The target was an elongation factor EFG domain-containing protein from Eubacteriales.

Target sequence: MAFKIAGSMAFKDAMKKAGGILLEPIMKVIVVVPEDYMGDVIGNINSRRGRIEGMEARSGAQEIRAFVPLSEMFGYATDLRSRTQGRGNYSMEFDHYEQCPKSIQDKVIADAK

Starting antibody Fv, with heavy (HC) and light (LC) chains each numbered sequentially: VH: QVQLQESGPGLVKPSETLSLTCTVSGFSISNYFWHWVRQAPGKGLEWLGVIRGAGPPKYNTPFTSRLTISVDTSKNQFSLKLSSVTAADTAVYYCARLNGSDGDHWGQGTLVTVSS VL: EIVLTQSPDFQSVTPKEKVTITCRASQSVFINLHWYQQKPDQSPKLLIKHATELQSGIPSRFSGSGSGTDFTLTINSLEAEDAATYYCQQYLKAPPTFGQGTKLEIK

The two are predicted to dock like this:
């Protein structure tokens, strides 16, 4: 499920709140995986514009905490399951808004037209 | 354009409190993680701590008893206080926004000398 | 705490030469290893993030490689303006830590 800004009304509202800059929702994502899969999972989080906040060892596994743009979480459940041979799980919740990178803002504006 | 600038006294007496403020312009302070990093003369970079909006700060372990980082959202500023300073706390202090998708933003740095 | 150890601490180099700087982490940081350049009296400048991602505006003569515990920053044809101190940095696990630095001087 891809995140998209719905219509020009939502875009204009975001512009007013940010003084004319586009904001995107950032999710707090918690991933729990066996240690053997950490490299692939961390790499995938990074490729999704994610930022690792921290990691903690759990019995037989690692808990990875990250902030990831909502738009980059499309297909993550399936991707995580594939990368971890079904042994990874995650949860996410809305955390905050951040200014979109210019390239993302330009693409969103172009697609809204 | 995000810009950060450190301000505060450049000279602090031993045993007193070092106090610095970082003023952020071009973006709201409540949305990101804001860091303090220092560098003693001729030495490497040392991370001090981070704060996010109204959330609790996190500190590097050696500083947990002496360091306070706080945010004033009405002034779009975040601050550092380091108590009980010694000559070892003489350094250039940087405020920064690290690990953003648009890269890093650093202040220009301010030298604080601890001397009697 | 993850300790980052750079090598060498100091290197005097001739323009147009290839320069390599290494960084070893005390435990795996996977690809969450970043490289900074710092010139005298300036704040650090991010060159490369996630071991290999060259940042916008950074000359292509800079490149990074490695994963896990062993990382390399390469300058393929050194320019005079590259005289600086270089730091590796990890932010996979708190606290974020920096290597001790590698100072490059032009011979």
């Amino acid at each position: 499920m891809a995140f998209k800004i719905a219509g020009s009304m939502a875009f204009k509202d975001a512009m007013k709140k940010a003084g004319g800059i586009l904001l995107e929702p950032i999710m707090k994502v918690i991933v729990v995986v066996p240690e053997d899969y950490m490299g692939d999972v961390i790499g995938n989080i990074n490729s999704r514009r994610g930022r690792i906040e921290g990691m903690e060892a759990r019995s037989g596994a690692q808990e990875i905490r990250a902030f990831v743009p909502l738009s980059e979480m499309f297909g993550y459940a399936t991707d995580l399951r594939s990368r971890t041979q079904g042994r990874g799980n995650y949860s996410m919740e809305f955390d905050h808004y951040e200014q979109c990178p210019k390239s993302i803002q330009d693409k969103v504006i172009a697609d809204a037209k | 354009q995000v810009q950060l600038q450190e301000s505060g006294p450049g000279l602090v007496k031993p045993s007193e409190t070092l106090s610095l403020t970082c003023t952020v312009s071009g973006f709201s302070i409540s949305n990101y993680f804001w860091h303090w990093v220092r560098q003693a003369p001729g030495k490497g970079l040392e991370w001090l701590g981070v704060i996010r909006g109204a959330g609790p700060p996190k500190y590097n372990t050696p500083f947990t008893s002496r360091l306070t980082i706080s945010v004033d959202t009405s002034k779009n500023q975040f601050s550092l206080k380091l108590s009980s300073v010694t000559a070892a706390d003489t350094a250039v202090y940087y405020c920064a926004r690290l690990n953003g998708s648009d890269g890093d933003h650093w202040g220009q740095g301010t030298l604080v000398t601890v001397s009697s | 705490e993850i300790v980052l150890t750079q090598s060498p601490d100091f290197q005097s180099v001739t323009p147009k030469e290839k320069v390599t700087i290494t960084c070893r982490a005390s435990q795996s940081v996977f690809i969450n290893l970043h490289w900074y350049q710092q010139k005298p009296d300036q704040s650090p400048k991010l060159l490369i993030k996630h071991a290999t991602e060259l940042q916008s505006g950074i000359p292509s003569r800079f490149s990074g490689s490695g994963s896990g515990t062993d990382f390399t920053l390469t300058i393929n044809s050194l320019e005079a303006e590259d005289a600086a101190t270089y730091y590796c940095q990890q932010y996979l696990k708190a606290p974020p830590t920096f290597g001790q630095g590698t100072k490059l001087e032009i011979k």

All structures and binding effects here came from computation rather than measurement.

The first mutant was HC S101->R/LC I31->N. The serine had grazed target P101, and the isoleucine had rested against target N46. Predicted association was strongly disfavored relative to the start, which remained the working design. No reliable pose emerged, and neither edit could be blamed individually.

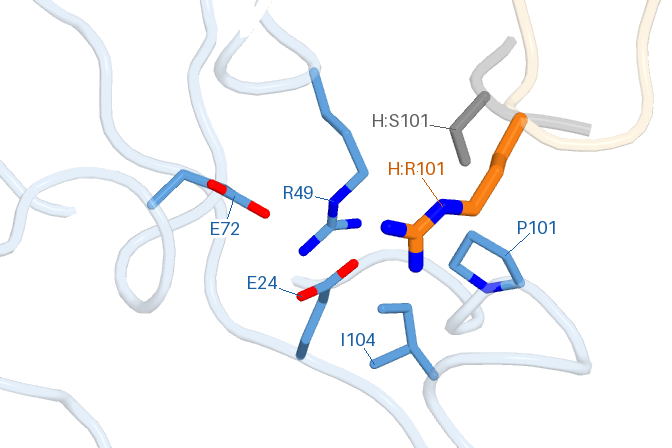
HC S101->R overlaid on the earlier pose, with the old side chain gray, the new one orange, and target E24, R49, E72, P101 and I104 blue. The close-ups each come from a single predicted structure, whose polar contacts are dashed; only those that persist from model to model count as bonds in the text.

Next came HC N31->L/HC R52->P/LC F30->Y. HC N31 had made a backbone hydrogen bond to target H96, HC R52 a salt bridge to target D95, and LC F30 had covered target M38, G39 and I42. The edits were predicted to render the binder far less potent and were dropped. The pose was uncertain, but replacing a salt bridge with a loop-constraining proline was one plausible cost.

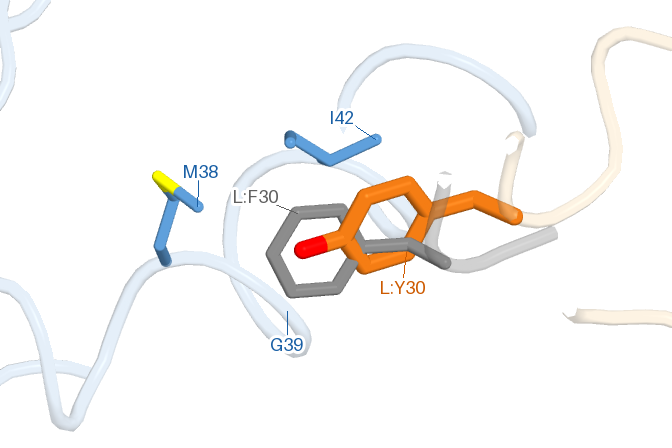
LC F30->Y beside target M38, G39 and I42.

HC N31->K changed only the residue bonded to target H96. This mutant was predicted to bind less strongly and was set aside. It gave no dependable pose, though a long, positively charged side chain may have fitted poorly there.

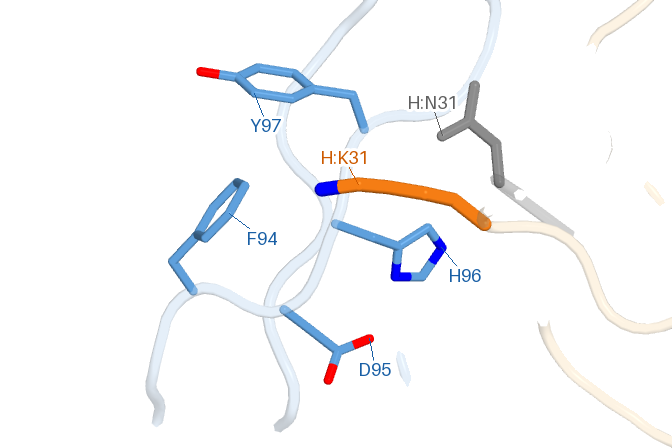
HC N31->K overlaid on the earlier pose, near target F94, D95, H96 and Y97.

HC N99->E replaced an asparagine that lay against target R51 and made a backbone hydrogen bond to it. Had it been adopted, the target would have been held far more weakly, by prediction. An acid beside arginine looked attractive on paper, and there was no trustworthy pose to explain the loss.

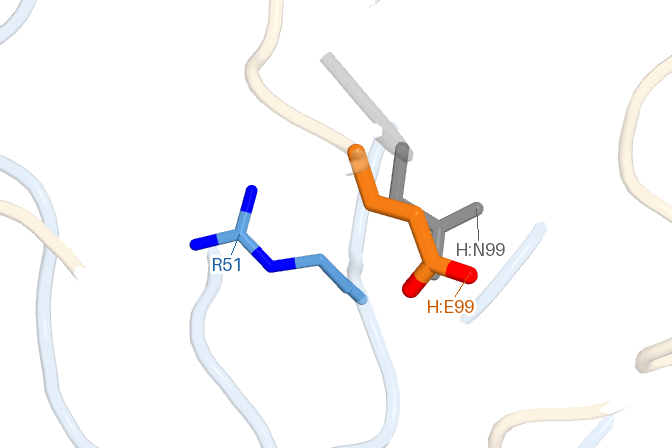
HC N99->E beside target R51.

HC R52->E/HC N99->F/LC I31->T altered the residues touching target D95, R51 and N46, respectively. Computed association was heavily disfavored, so the start stayed in place. The pose was unresolved, but putting an acid opposite target D95 could have turned attraction into repulsion.

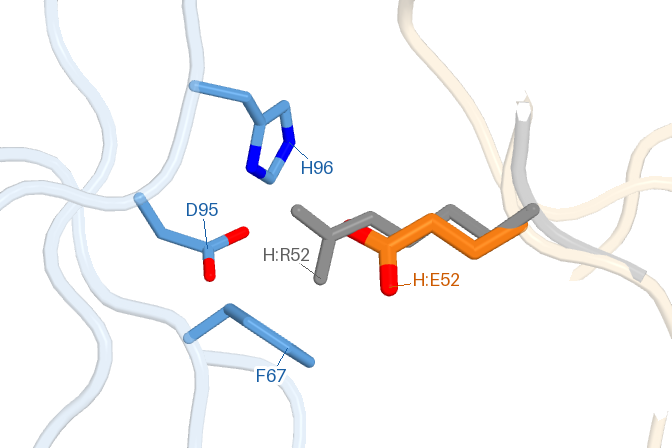
HC R52->E overlaid on the earlier pose, near target F67, D95 and H96.

In HC G55->E/HC S101->Y, the glycine had lacked any lasting contact and the serine had only brushed target P101. The pair was predicted to make the binder more potent and became the working design. HC Y101 packed against target E98, while HC E55 found no steady partner. Elsewhere, HC N31 settled onto target H96, HC R52 onto target F67, and LC L92 exchanged contact with target I52 for a backbone-to-backbone hydrogen bond with target M55. The ring's greater reach may have helped, although neither edit was tested alone.

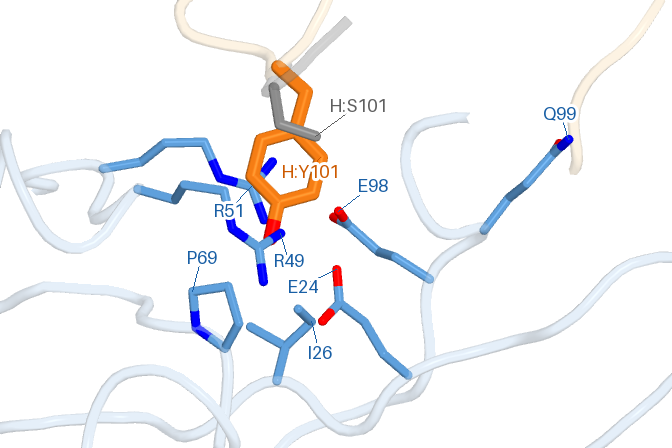
HC S101->Y among target I26, R49, R51, P69 and E98.

LC K93->Y replaced a lysine leaning on target M55. The mutant was expected to bind about as strongly, and lysine was retained. Tyrosine touched the same methionine, suggesting that either a ring or lysine's hydrocarbon stem could serve, though LC L92 lost its backbone bond.

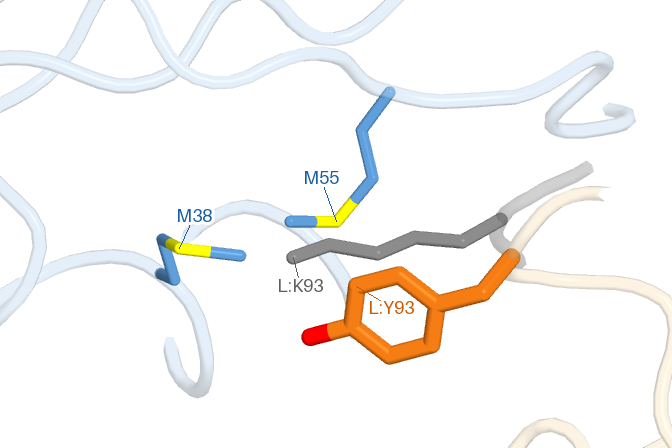
LC K93->Y beside target M38 and M55.

LC Y91->R changed a tyrosine that skimmed target I52 and E53. With this edit, the target was expected to be held more tightly, and it was carried forward. Arginine only grazed target E53 and G54, while LC I31 gained packing against target I42. Attraction to the acidic target E53 may have contributed, but no salt bridge appeared.

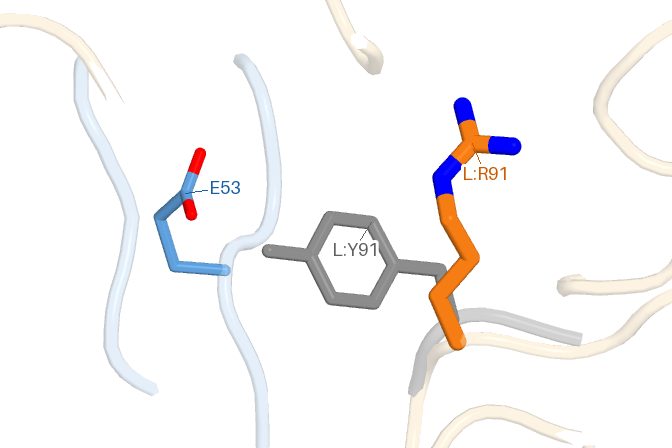
LC Y91->R beside target E53.

LC N32->L replaced an asparagine that had originally hydrogen-bonded to target N46 but by now had no steady partner. Modelled association was favored over the working design, so leucine stayed. It packed against target I42 and I52, while LC H50 and LC E53 gained hydrogen bonds to target N46 and LC L92 left target I42. The likely benefit was covering a hydrophobic patch with a matching side chain.

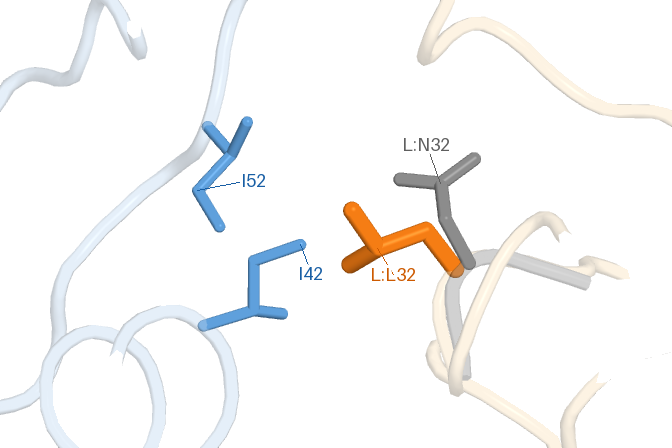
LC N32->L beside target I42 and I52.

Then came HC Y101->P/LC F30->Y/LC H50->T. The old tyrosine had touched target E98 and P101, the phenylalanine target M38, G39 and I42, and the histidine had packed against and hydrogen-bonded to target N46. Together the edits raised predicted binding potency, and all were kept. HC P101 lay against target R51 and E98, LC Y30 preserved the helix contacts, LC T50 scarcely reached target N46, and LC L92 picked up target G54. Proline may have steadied its loop, but the credit could not be divided.

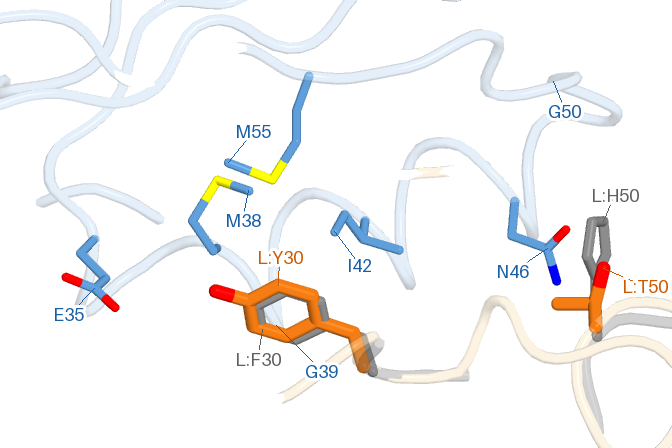
LC F30->Y/LC H50->T near target E35, M38, G39, I42 and N46.

In HC N99->S/LC L32->I/LC L92->I, the asparagine had been hydrogen-bonding to target R51 and, by this stage, the backbone of target I52. LC L32 had covered target I42 and I52, and LC L92 target G54 and M55. The mutant was predicted to bind less strongly and was discarded. Both isoleucines still found hydrophobic partners, but serine missed the bond to target I52, perhaps being too short. HC R52 and HC P101 also lost their packing against target F67 and R51, respectively, and no single edit could be held responsible.

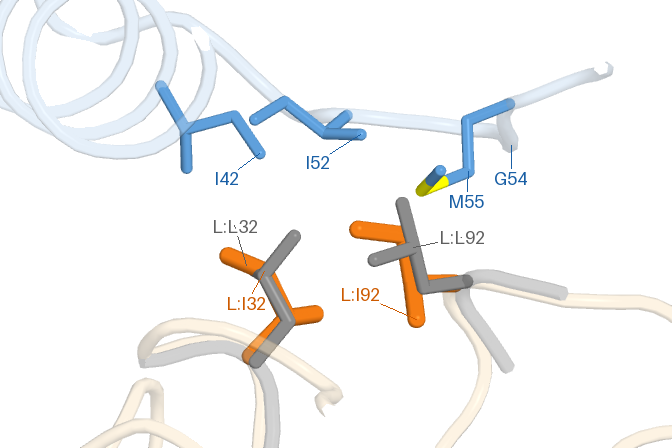
LC L92->I/LC L32->I near target I42, I52, G54 and M55.

LC L92->T changed the leucine lying against target G54 and M55. With threonine, the target was predicted to be held about equally tightly, so leucine remained. Those contacts and the backbone bond to target M55 survived, suggesting that the main chain mattered more than side-chain size. LC Y30 lost target G39 but gained target M55 and a hydrogen bond to target E35.

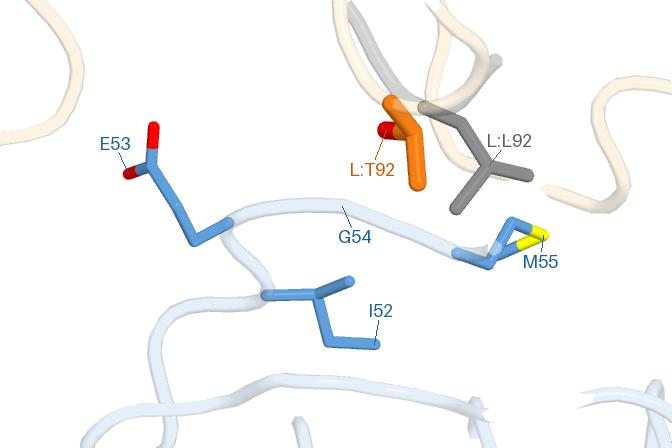
LC L92->T along target I52, E53, G54 and M55.

HC P101->F/LC T50->Y replaced the proline against target R51 and E98 and the threonine near target N46. Computed association was on par with the working design, which went unchanged. Phenylalanine additionally reached target I26, F67 and P69, while tyrosine touched target N46 and R51 and bonded to the target I52 backbone. Target R51 gained a salt bridge with LC E53, but lost its bond to HC N99 and sat near the like-charged LC K49. Gains and losses may have cancelled.

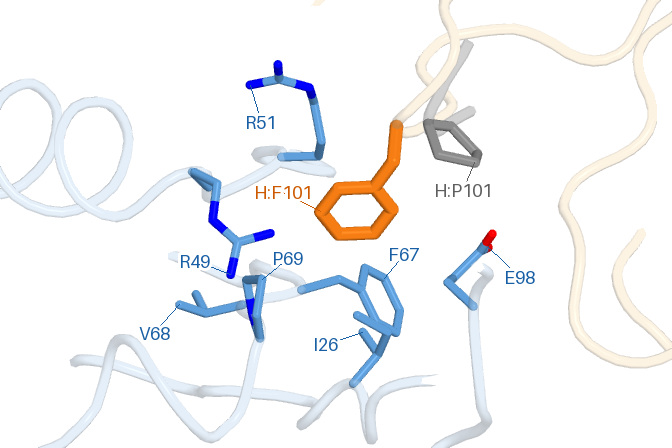
HC P101->F among target I26, R51, F67, P69 and E98.

HC N99->Y replaced the asparagine bonded to target R51 and I52. It was predicted to leave the binder less potent and was not kept. Tyrosine rested against target R51 but made neither hydrogen bond, while HC P101 slipped off target R51 and LC L92 off target G54. Bulk apparently could not replace well-placed polar contacts.

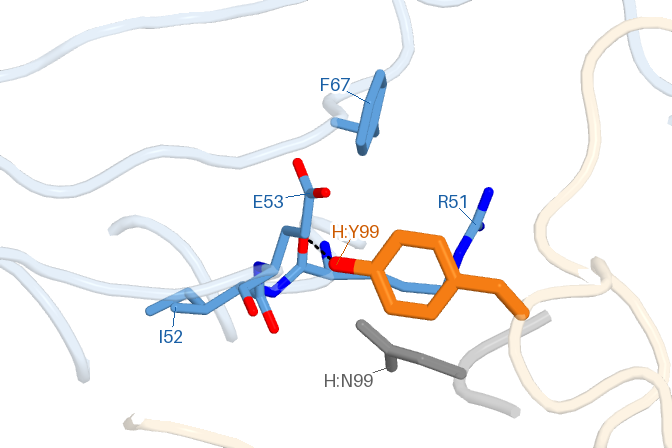
HC N99->Y near target R51, I52, E53 and F67.

HC N31->T changed the asparagine now packed against target H96. The mutant was computed to bind about as strongly, and asparagine stayed. Threonine made the same contact, so a compact polar residue seemed sufficient where lysine had fared worse.

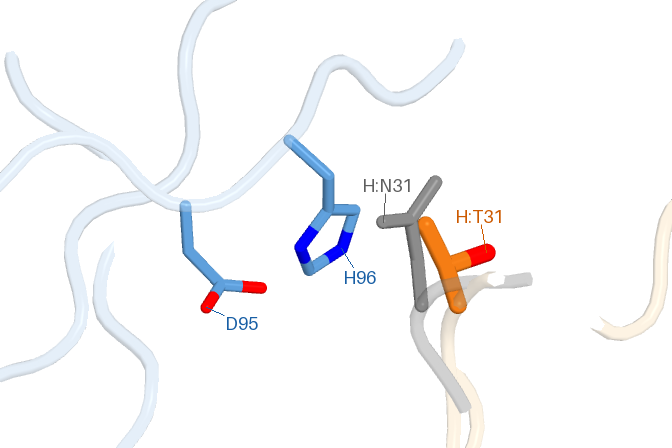
HC N31->T beside target D95 and H96.

LC I31->V shortened a side chain touching target I42 and N46. The predicted grip on the target was about equally tight, and isoleucine was retained. Valine only brushed those residues and LC E53 lost its bond to target N46, suggesting that these contacts contributed little.

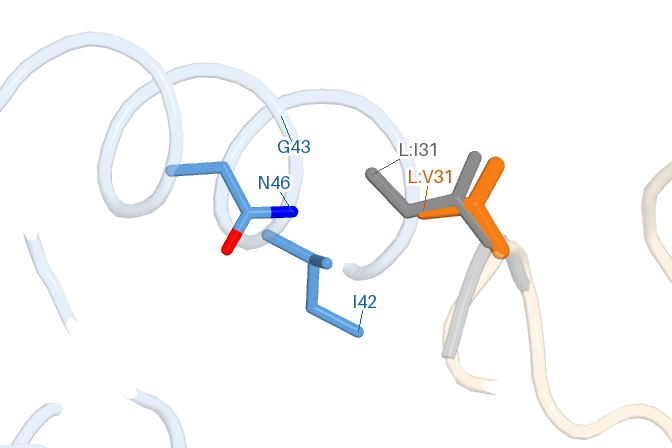
LC I31->V near target I42, G43 and N46.

HC N99->F put a nonpolar ring in place of the asparagine bonded to target R51 and I52. Predicted association was disfavored, and the edit was dropped. The backbone bond to target R51 survived, but the bond to target I52 disappeared, as did the packing of HC P101 against target R51. The serine and tyrosine mutants shared both losses, making them the likely cause.

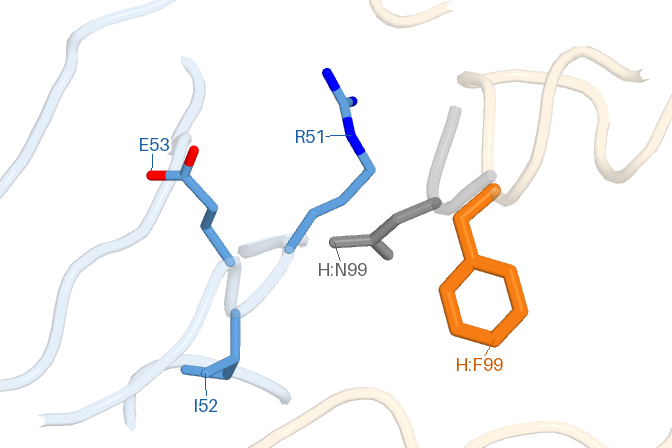
HC N99->F near target R51, I52 and E53.

The best design overall carried HC G55->E/HC S101->P/LC F30->Y/LC N32->L/LC H50->T/LC Y91->R. It had a confidently modelled interface and was predicted to bind far better than the start.

Final sequence: VH: QVQLQESGPGLVKPSETLSLTCTVSGFSISNYFWHWVRQAPGKGLEWLGVIRGAEPPKYNTPFTSRLTISVDTSKNQFSLKLSSVTAADTAVYYCARLNGPDGDHWGQGTLVTVSS VL: EIVLTQSPDFQSVTPKEKVTITCRASQSVYILLHWYQQKPDQSPKLLIKTATELQSGIPSRFSGSGSGTDFTLTINSLEAEDAATYYCQQRLKAPPTFGQGTKLEIK

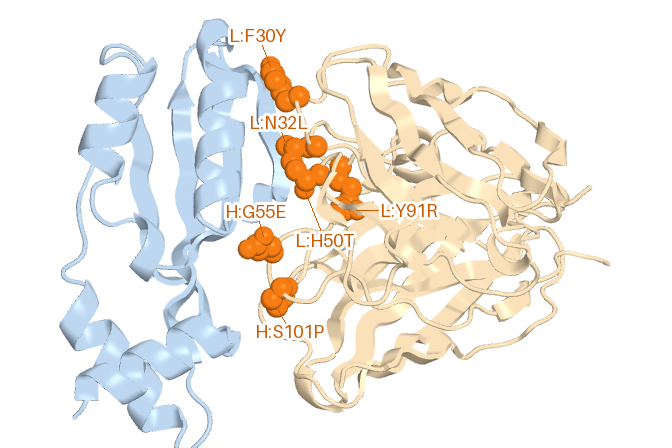
The final complex, with the target pale blue, the binder pale orange, and side chains that differ from the start as orange spheres.

Against this target, the predictions favored hydrophobic cover from the light chain: an aromatic at LC 30 over target M38, G39 and I42, and leucine at LC 32 against target I42 and I52. They preferred arginine to tyrosine at LC 91 near target E53, and accepted leucine or threonine at LC 92, whose backbone paired with target M55. On the heavy chain, they favored asparagine at HC 99, bonded to target R51 and the target I52 backbone, a compact polar residue at HC 31, and designs with proline or an aromatic at HC 101. HC R52 paired with target D95, while HC Y32 and HC F33, never varied, met target E98 and F67.

The changes to avoid, by these predictions, were acidic or aromatic residues at HC 99, lysine at HC 31 and, on the weaker evidence of combined edits, serine at HC 99 or loss of HC R52. Simply adding contacts did not ensure better predicted binding.